Varying an antibody Fv against glycine cleavage system H protein

The target is glycine cleavage system H protein: MSDKKINYASDRKYAESHEWVKMEGDLAVIGISDYAQDQLGDVVFVELPAVGTTIEAGKAFGVVESVKAASDVFAPISGKVEAINEKLTTAPETVNKDSLGEGWFIKVRPSNSAEMNKLLDAATYQKKIEAGEIH

The starting Fv, numbered sequentially along each chain, is: VH: EVQLVQSGAEVKKPGASVKVSCKASGYTFILYLIHWVRQAPGQGLEWIGGIYPKLGFAFYRRKFQGRVTMTADTSTSTVYMELSSLRSEDTAVYYCARMNRRIGNSLDYWGQGTLVTVSS VL: DVQVTQSPSSLSASVGDRVTITCRSSQSLSPQRLRQRFSWYLHKPGKAPQLLIYEASKRASGVPDRFSGSGSGTDFTLTISSLQPEDFATYYCQQREGFRLTFGQGTKVEIK

Structure prediction before any mutation:
Amino acid sequence: MSDKKINYASDRKYAESHEWVKMEGDLAVIGISDYAQDQLGDVVFVELPAVGTTIEAGKAFGVVESVKAASDVFAPISGKVEAINEKLTTAPETVNKDSLGEGWFIKVRPSNSAEMNKLLDAATYQKKIEAGEIH
Amino acid sequence: EVQLVQSGAEVKKPGASVKVSCKASGYTFILYLIHWVRQAPGQGLEWIGGIYPKLGFAFYRRKFQGRVTMTADTSTSTVYMELSSLRSEDTAVYYCARMNRRIGNSLDYWGQGTLVTVSS
Amino acid sequence: DVQVTQSPSSLSASVGDRVTITCRSSQSLSPQRLRQRFSWYLHKPGKAPQLLIYEASKRASGVPDRFSGSGSGTDFTLTISSLQPEDFATYYCQQREGFRLTFGQGTKVEIK
């Protein structure tokens, strides 16, 4: 068990599969939570889709691989990928260092704005993790 | 001028071990995975495993688990592959190769190969 | 465990011929994600393997335009549009799963 205090940033929404979504203007920025990076351990690879790819809520858009495990990363919302974080190609440990900031994965133009309403706020996400309801 | 230079050919008896070196130059050593691939006579390319020098993290194909050890020496920019309990079917040319994340995680530079012959 | 089935195992061809080599992945991923994981290599006896194609269709530096790659579903092809004397070699496809690699069985291209 890690002694690190997990940051549940309240300025974004969360999926039960541990992806976060933060709106920056018209684009949704997507990454994985501080909890998820802590569970994964040292990240070795991040695989991201090409710019222009369409992603669909609930389907995998990429992979994060650590020394402990490989995990699919699931789309929290549907839309078109407008940008990818190319730093993660050469410096995947950025996910461990700053999963909520510089460790962002993709920026997406949402195709269905109602999908944001299905996501969890930070307090609810934290409660579910601490209660063992999501893992 | 990326280069991977391997140690010379080895002749070994069954049951012995061999340790092949691969010295890297022309790039930032710790940032790239190094893979090991072999080709036995008349056979195709076979992946053995690799190492990420930054973390000292080695990973092996299941077939070789328990017989192979890969290590890195960051002070000399050198990776090593040691294969133990050698058998005649381990006779092969052994290559090290660099994985380049910027070109699709492909193997862009290869060592010249090291012939390991296992004979009684 | 990813399996990559390469065909044919060998072929005979003349200079100037169009050559097509195929690999099939056992892995159930979207075609876009599979393409990111596929590479092709050329290997001649006594020499190190040489990268030809990465991400299914992108030519590596210095690789002539006669080499092209494509993918459809789980099937990937290497095409040599007009075979040259230096192209007689063994060709391997390779799929990546994270940091783990799987090579096809190889296709030996021989002079007819």

Every structure here, and every gain, loss or tie in binding, is computed rather than measured.

The first variant swaps VH asparagine 105 to tryptophan. Asn105 sits in CDR-H3 and rests against the target's Phe45. The predicted verdict on this variant is strongly detrimental. It has no reliably modelled position on the target, so there are no new contacts to read. Tryptophan is the largest side chain, and it probably does not fit the space beside Phe45.

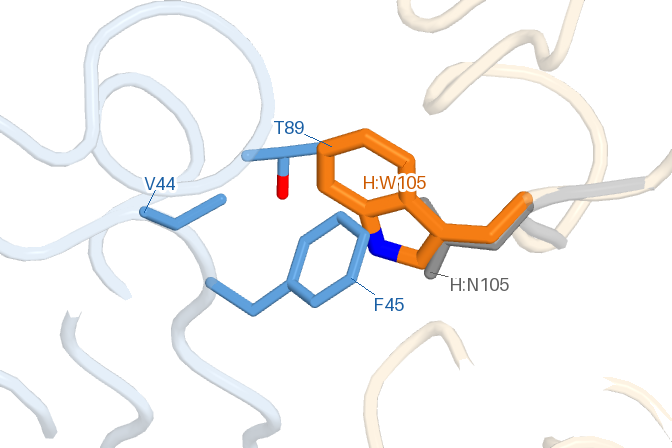
VH asparagine 105 (gray) to tryptophan (orange), overlaid on the earlier design's pose, with target Val44, Phe45 and Thr89 in blue. Each close-up shows one of several predicted models, with close polar atoms joined by dashes; the discussion ignores those that don't recur across predictions.

Next comes VH leucine 33 to tryptophan, in CDR-H1, where the leucine also leans on target Phe45. Predicted affinity for this variant goes down sharply, and the starting design stays. The binding geometry is again uncertain. Two aromatic side chains can pair well, but only with enough room, and crowding is the likely problem here.

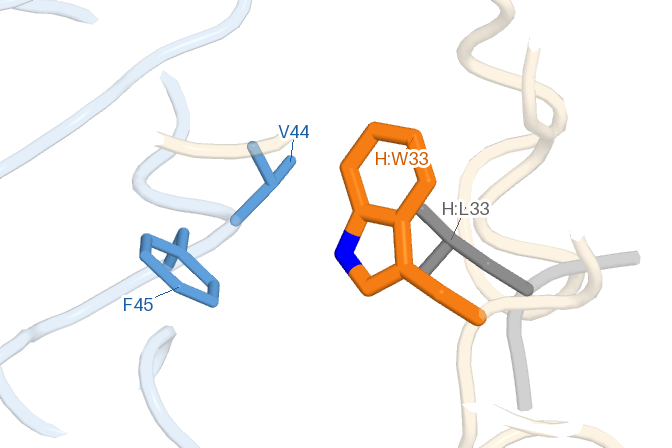
VH leucine 33 to tryptophan, with target Val44 and Phe45.

Back in CDR-H3, a variant takes VH asparagine 105 to alanine, trimming the side chain that meets target Phe45. Its predicted affinity is improved, and it becomes the best design so far. Ala105 still touches Phe45. A methyl group plausibly suits that ring better than a polar amide, which is costly to take out of water. A tight, nonpolar space would explain both this result and the one for tryptophan.

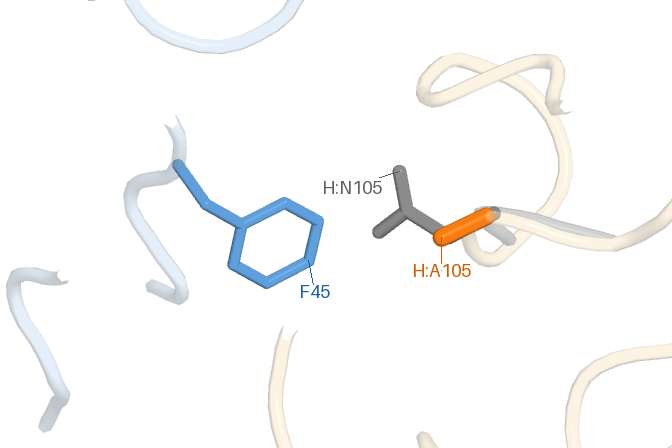
VH asparagine 105 to alanine, beside target Phe45.

With VH Ala105 carried forward, the next swap is VL glycine 98 to aspartate. This CDR-L3 glycine only grazes the target's Phe45 and Glu65. The swap is predicted to yield a far looser binder and is dropped. No dependable model of the complex emerges. Aspartate adds a side chain where there may be no room for one, and its negative charge could also repel Glu65.

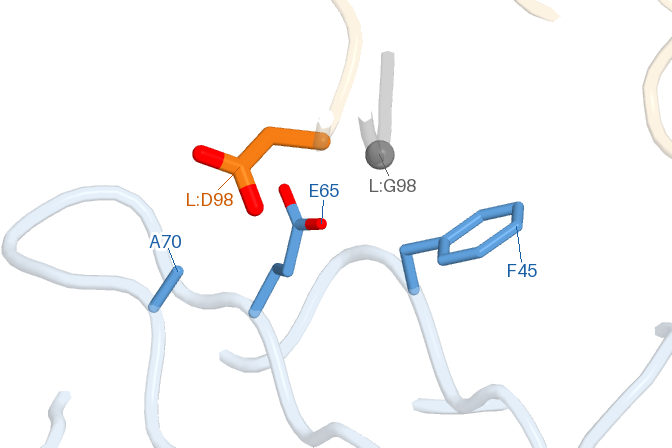
VL glycine 98 to aspartate, overlaid on the earlier design's pose, with target Phe45, Glu65 and Ala70.

In the same loop, VL arginine 96 to valine replaces a residue that lies against target Phe45 and forms a salt bridge with target Glu47. The binder bearing valine is expected to stick far worse than the best design so far. Its placement on the target is unresolved. The likely reason is that valine has no charge to offer Glu47 and may be too short to reach Phe45.

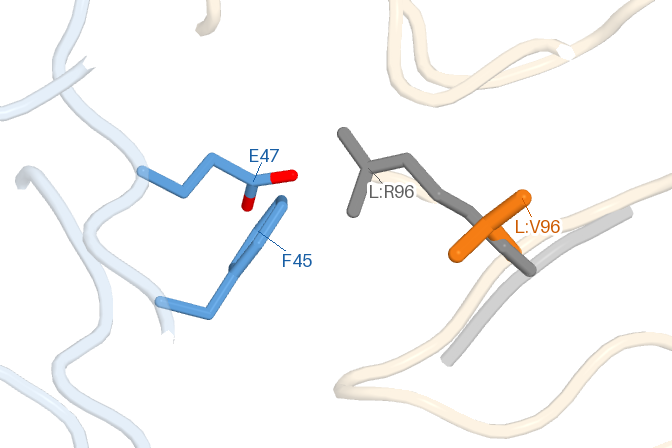
VL arginine 96 to valine, overlaid on the earlier design's pose, with target Phe45 and Glu47.

The following variant changes VH arginine 102 to leucine, at a CDR-H3 position that touches target Thr90. The computed verdict is that the swap is inconsequential, so the arginine stays. Leu102 contacts both Thr89 and Thr90 on the target. The arginine has no salt bridge to lose here, which may be why an uncharged side chain serves about as well.

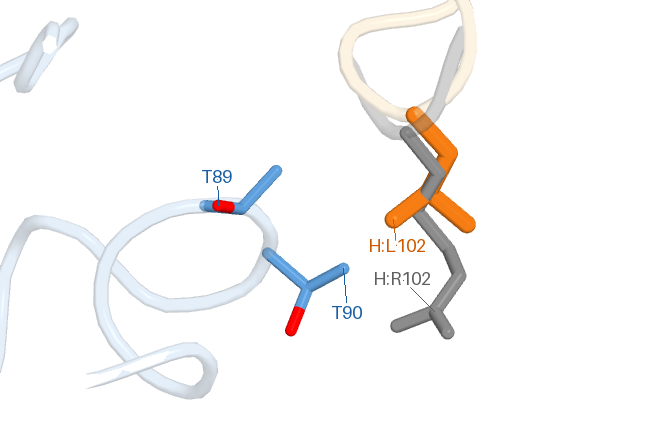
VH arginine 102 to leucine, with target Thr89 and Thr90.

In CDR-L1, VL arginine 37 to glutamate reverses the charge of another salt-bridge partner of target Glu47. Predicted affinity falls steeply, and the swap is set aside. The variant cannot be placed on the target with confidence, but the chemistry suggests a simple cause: an attraction between opposite charges becomes a repulsion between two acids.

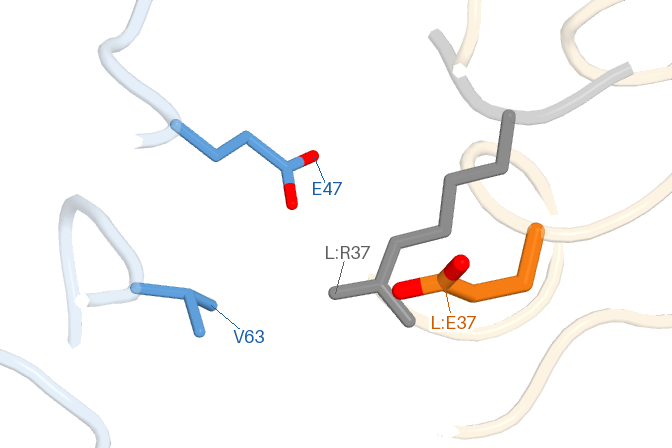
VL arginine 37 to glutamate, with target Glu47 and Val63.

Then comes VH arginine 101 to asparagine, in CDR-H3. The arginine hydrogen-bonds to the backbone of target Val44 and lies against target Phe45, Thr89 and Pro92. Modelled affinity is essentially unaltered, and the best design so far keeps its arginine. Asn101 still touches Phe45 and Thr89 and now hydrogen-bonds to the Thr89 backbone. The Val44 bond and Pro92 contact go, as does the contact between VL Arg96 and Phe45. The new hydrogen bond may offset these losses.

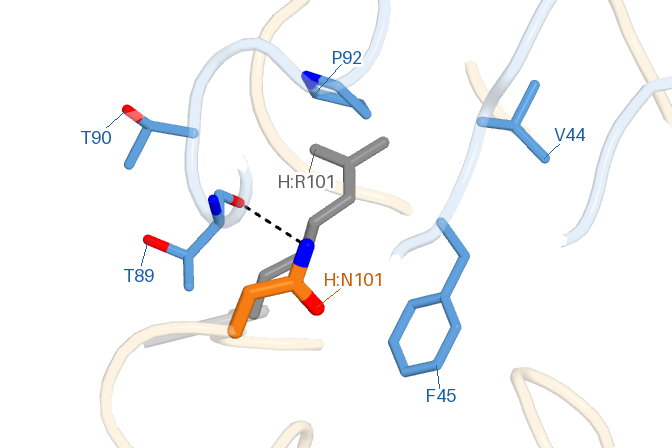
VH arginine 101 to asparagine, with target Val44, Phe45, Thr89, Thr90 and Pro92.

The next swap, VH leucine 31 to aspartate, alters a CDR-H1 residue that makes no consistent contact with the target. It yields a binder predicted to be tighter, and Asp31 joins VH Ala105 in the best design so far. The aspartate just brushes target Thr90, while VH Lys54 now nestles against its salt-bridge partner, target Glu93. These small changes do not clearly explain the gain. An acid may suit this peripheral spot better than a greasy side chain, or it may help position Lys54.

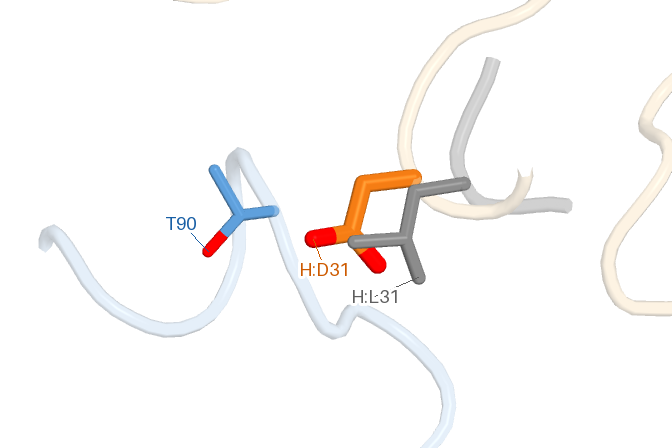
VH leucine 31 to aspartate, near target Thr90.

Another variant takes VL arginine 33 to tyrosine. This CDR-L1 arginine forms a salt bridge with target Asp72. The binder bearing tyrosine is predicted to stick less well than the best design so far. Tyr33 lies against target Phe61 and Gly62 and hydrogen-bonds to their backbone, and VH Arg102 picks up target Thr89. However, the salt bridge is gone, VH Phe57 loses target Val44, and VL Phe99 loses target Glu65. The new contacts apparently do not repay those losses.

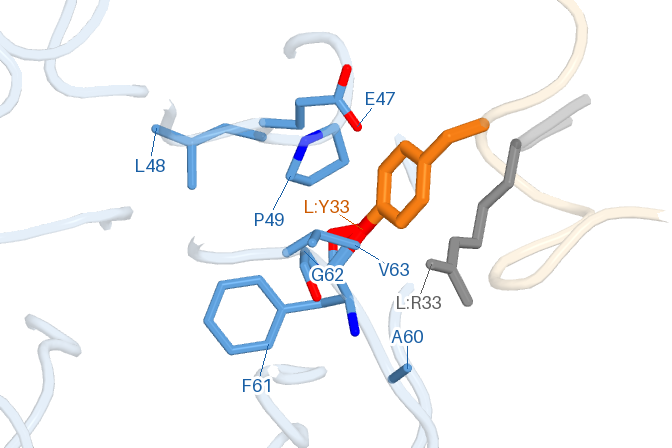
VL arginine 33 to tyrosine, with target residues including Glu47, Leu48, Phe61 and Gly62.

VL glycine 98 to isoleucine puts a branched, nonpolar side chain at the CDR-L3 position that skims target Phe45 and Glu65. The swap is predicted to be highly detrimental, so glycine stays. Ile98 contacts target Phe45, Val63 and Glu65, and VL Phe99 gains Phe45. Meanwhile VH Phe57 parts from target Val44, and VL Gln36 loses its hydrogen bond to the backbone of target Leu48. Since charged and nonpolar replacements both fare badly, this position probably needs glycine's small size or backbone flexibility.

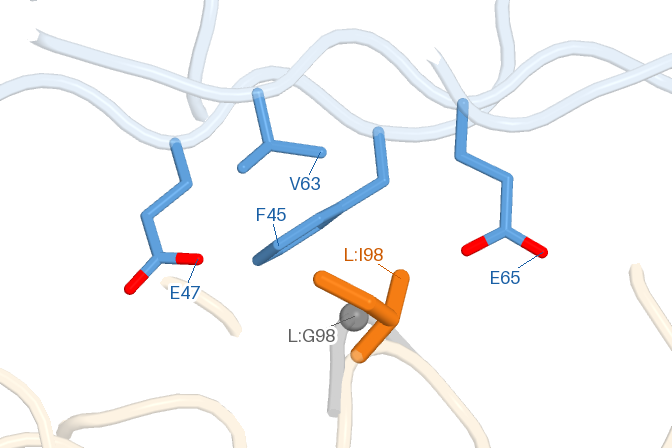
VL glycine 98 to isoleucine, with target Phe45, Glu47, Val63 and Glu65.

In CDR-H2, VH phenylalanine 57 to tyrosine adds a hydroxyl to a ring that rests on target Val44 and Val67. Predicted affinity for this variant goes down, and it is not kept. Tyr57 holds on to Val67 but not Val44. VH Lys54 also sits less closely against target Glu93, and VH Arg101 loses target Pro92. The polar hydroxyl may shift the ring off its seat on the two valines.

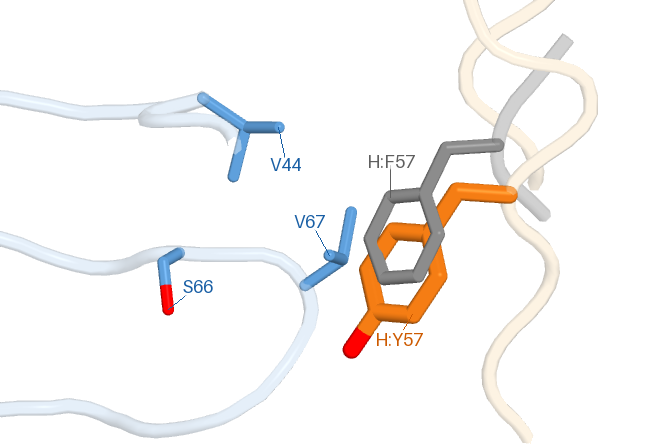
VH phenylalanine 57 to tyrosine, with target Val44, Ser66 and Val67.

At the same position, VH phenylalanine 57 to leucine offers target Val44 and Val67 a smaller nonpolar partner. Computed affinity is severely compromised, and phenylalanine remains. Leu57 touches target Asp42 and Val67 but misses Val44, and VL Gln36 loses its bond to the target's Leu48 backbone. There are gains too: VH Tyr52 hydrogen-bonds to target Glu93, VL Arg96 forms a salt bridge with target Glu65, and VL Phe99 reaches target Val67. Both replacements for Phe57 give up Val44, which suggests that spanning the two valines matters, though the contacts leave the size of this drop unexplained.

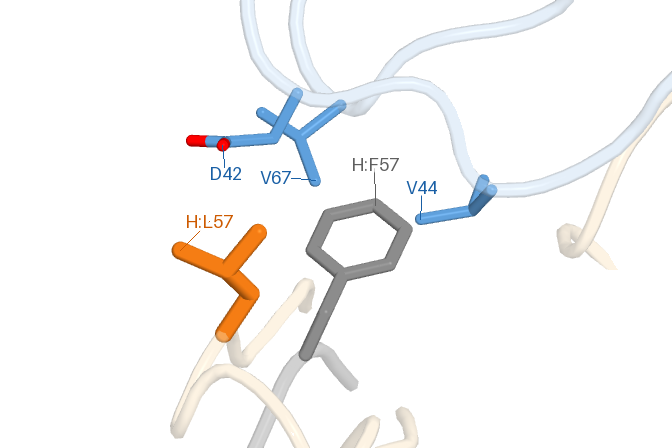
VH phenylalanine 57 to leucine, with target Asp42, Val44 and Val67.

In CDR-L3, VL phenylalanine 99 to isoleucine replaces a ring that touches target Val44 and Glu65 in the best design so far. The swap yields a tighter predicted binder and is kept. Ile99 lies against target Phe45 and Glu65, and its backbone hydrogen-bonds to Glu65. The more compact side chain may let the loop settle close enough to make that bond.

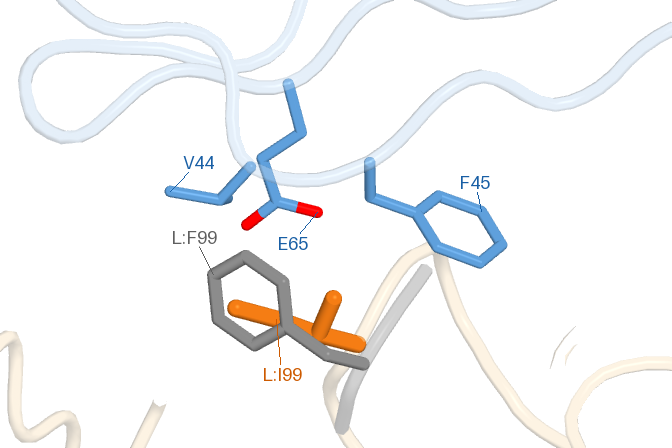
VL phenylalanine 99 to isoleucine, with target Val44, Phe45 and Glu65.

The best design overall combines VH asparagine 105 to alanine, VH leucine 31 to aspartate and VL phenylalanine 99 to isoleucine. It is predicted to bind far better than the start, and its interface is modelled with confidence.

Its sequence is: VH: EVQLVQSGAEVKKPGASVKVSCKASGYTFIDYLIHWVRQAPGQGLEWIGGIYPKLGFAFYRRKFQGRVTMTADTSTSTVYMELSSLRSEDTAVYYCARMNRRIGASLDYWGQGTLVTVSS VL: DVQVTQSPSSLSASVGDRVTITCRSSQSLSPQRLRQRFSWYLHKPGKAPQLLIYEASKRASGVPDRFSGSGSGTDFTLTISSLQPEDFATYYCQQREGIRLTFGQGTKVEIK

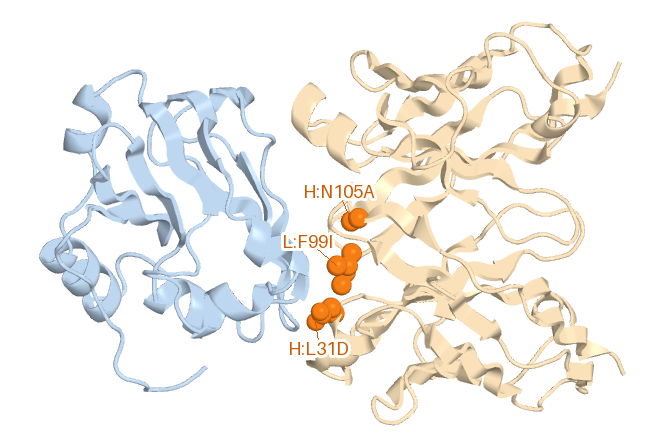
The whole final complex, with the target in pale blue, the binder in pale orange and the side chains that differ from the start as orange spheres.

On this target, the predictions favor a close nonpolar fit around Val44 and Phe45. That means a small alanine at VH 105 and an isoleucine at VL 99 against target Phe45, with a phenylalanine at VH 57 spanning target Val44 and Val67. They also favor positive partners for the target's acids: VL Arg37 and Arg96 for Glu47, and VL Arg33 for Asp72. VH Tyr52, VH Lys54 and VL Gln36 complete the modelled interface, though no variant tests them directly. At the edge, aspartate is preferred over leucine at VH 31, while VH 101 tolerates asparagine and VH 102 tolerates leucine.

The predictions argue against tryptophan at VH 33 or VH 105, against adding a side chain to VL Gly98, and against trading away VH Phe57 or the salt-bridging arginines, even when the replacement brings new contacts of its own.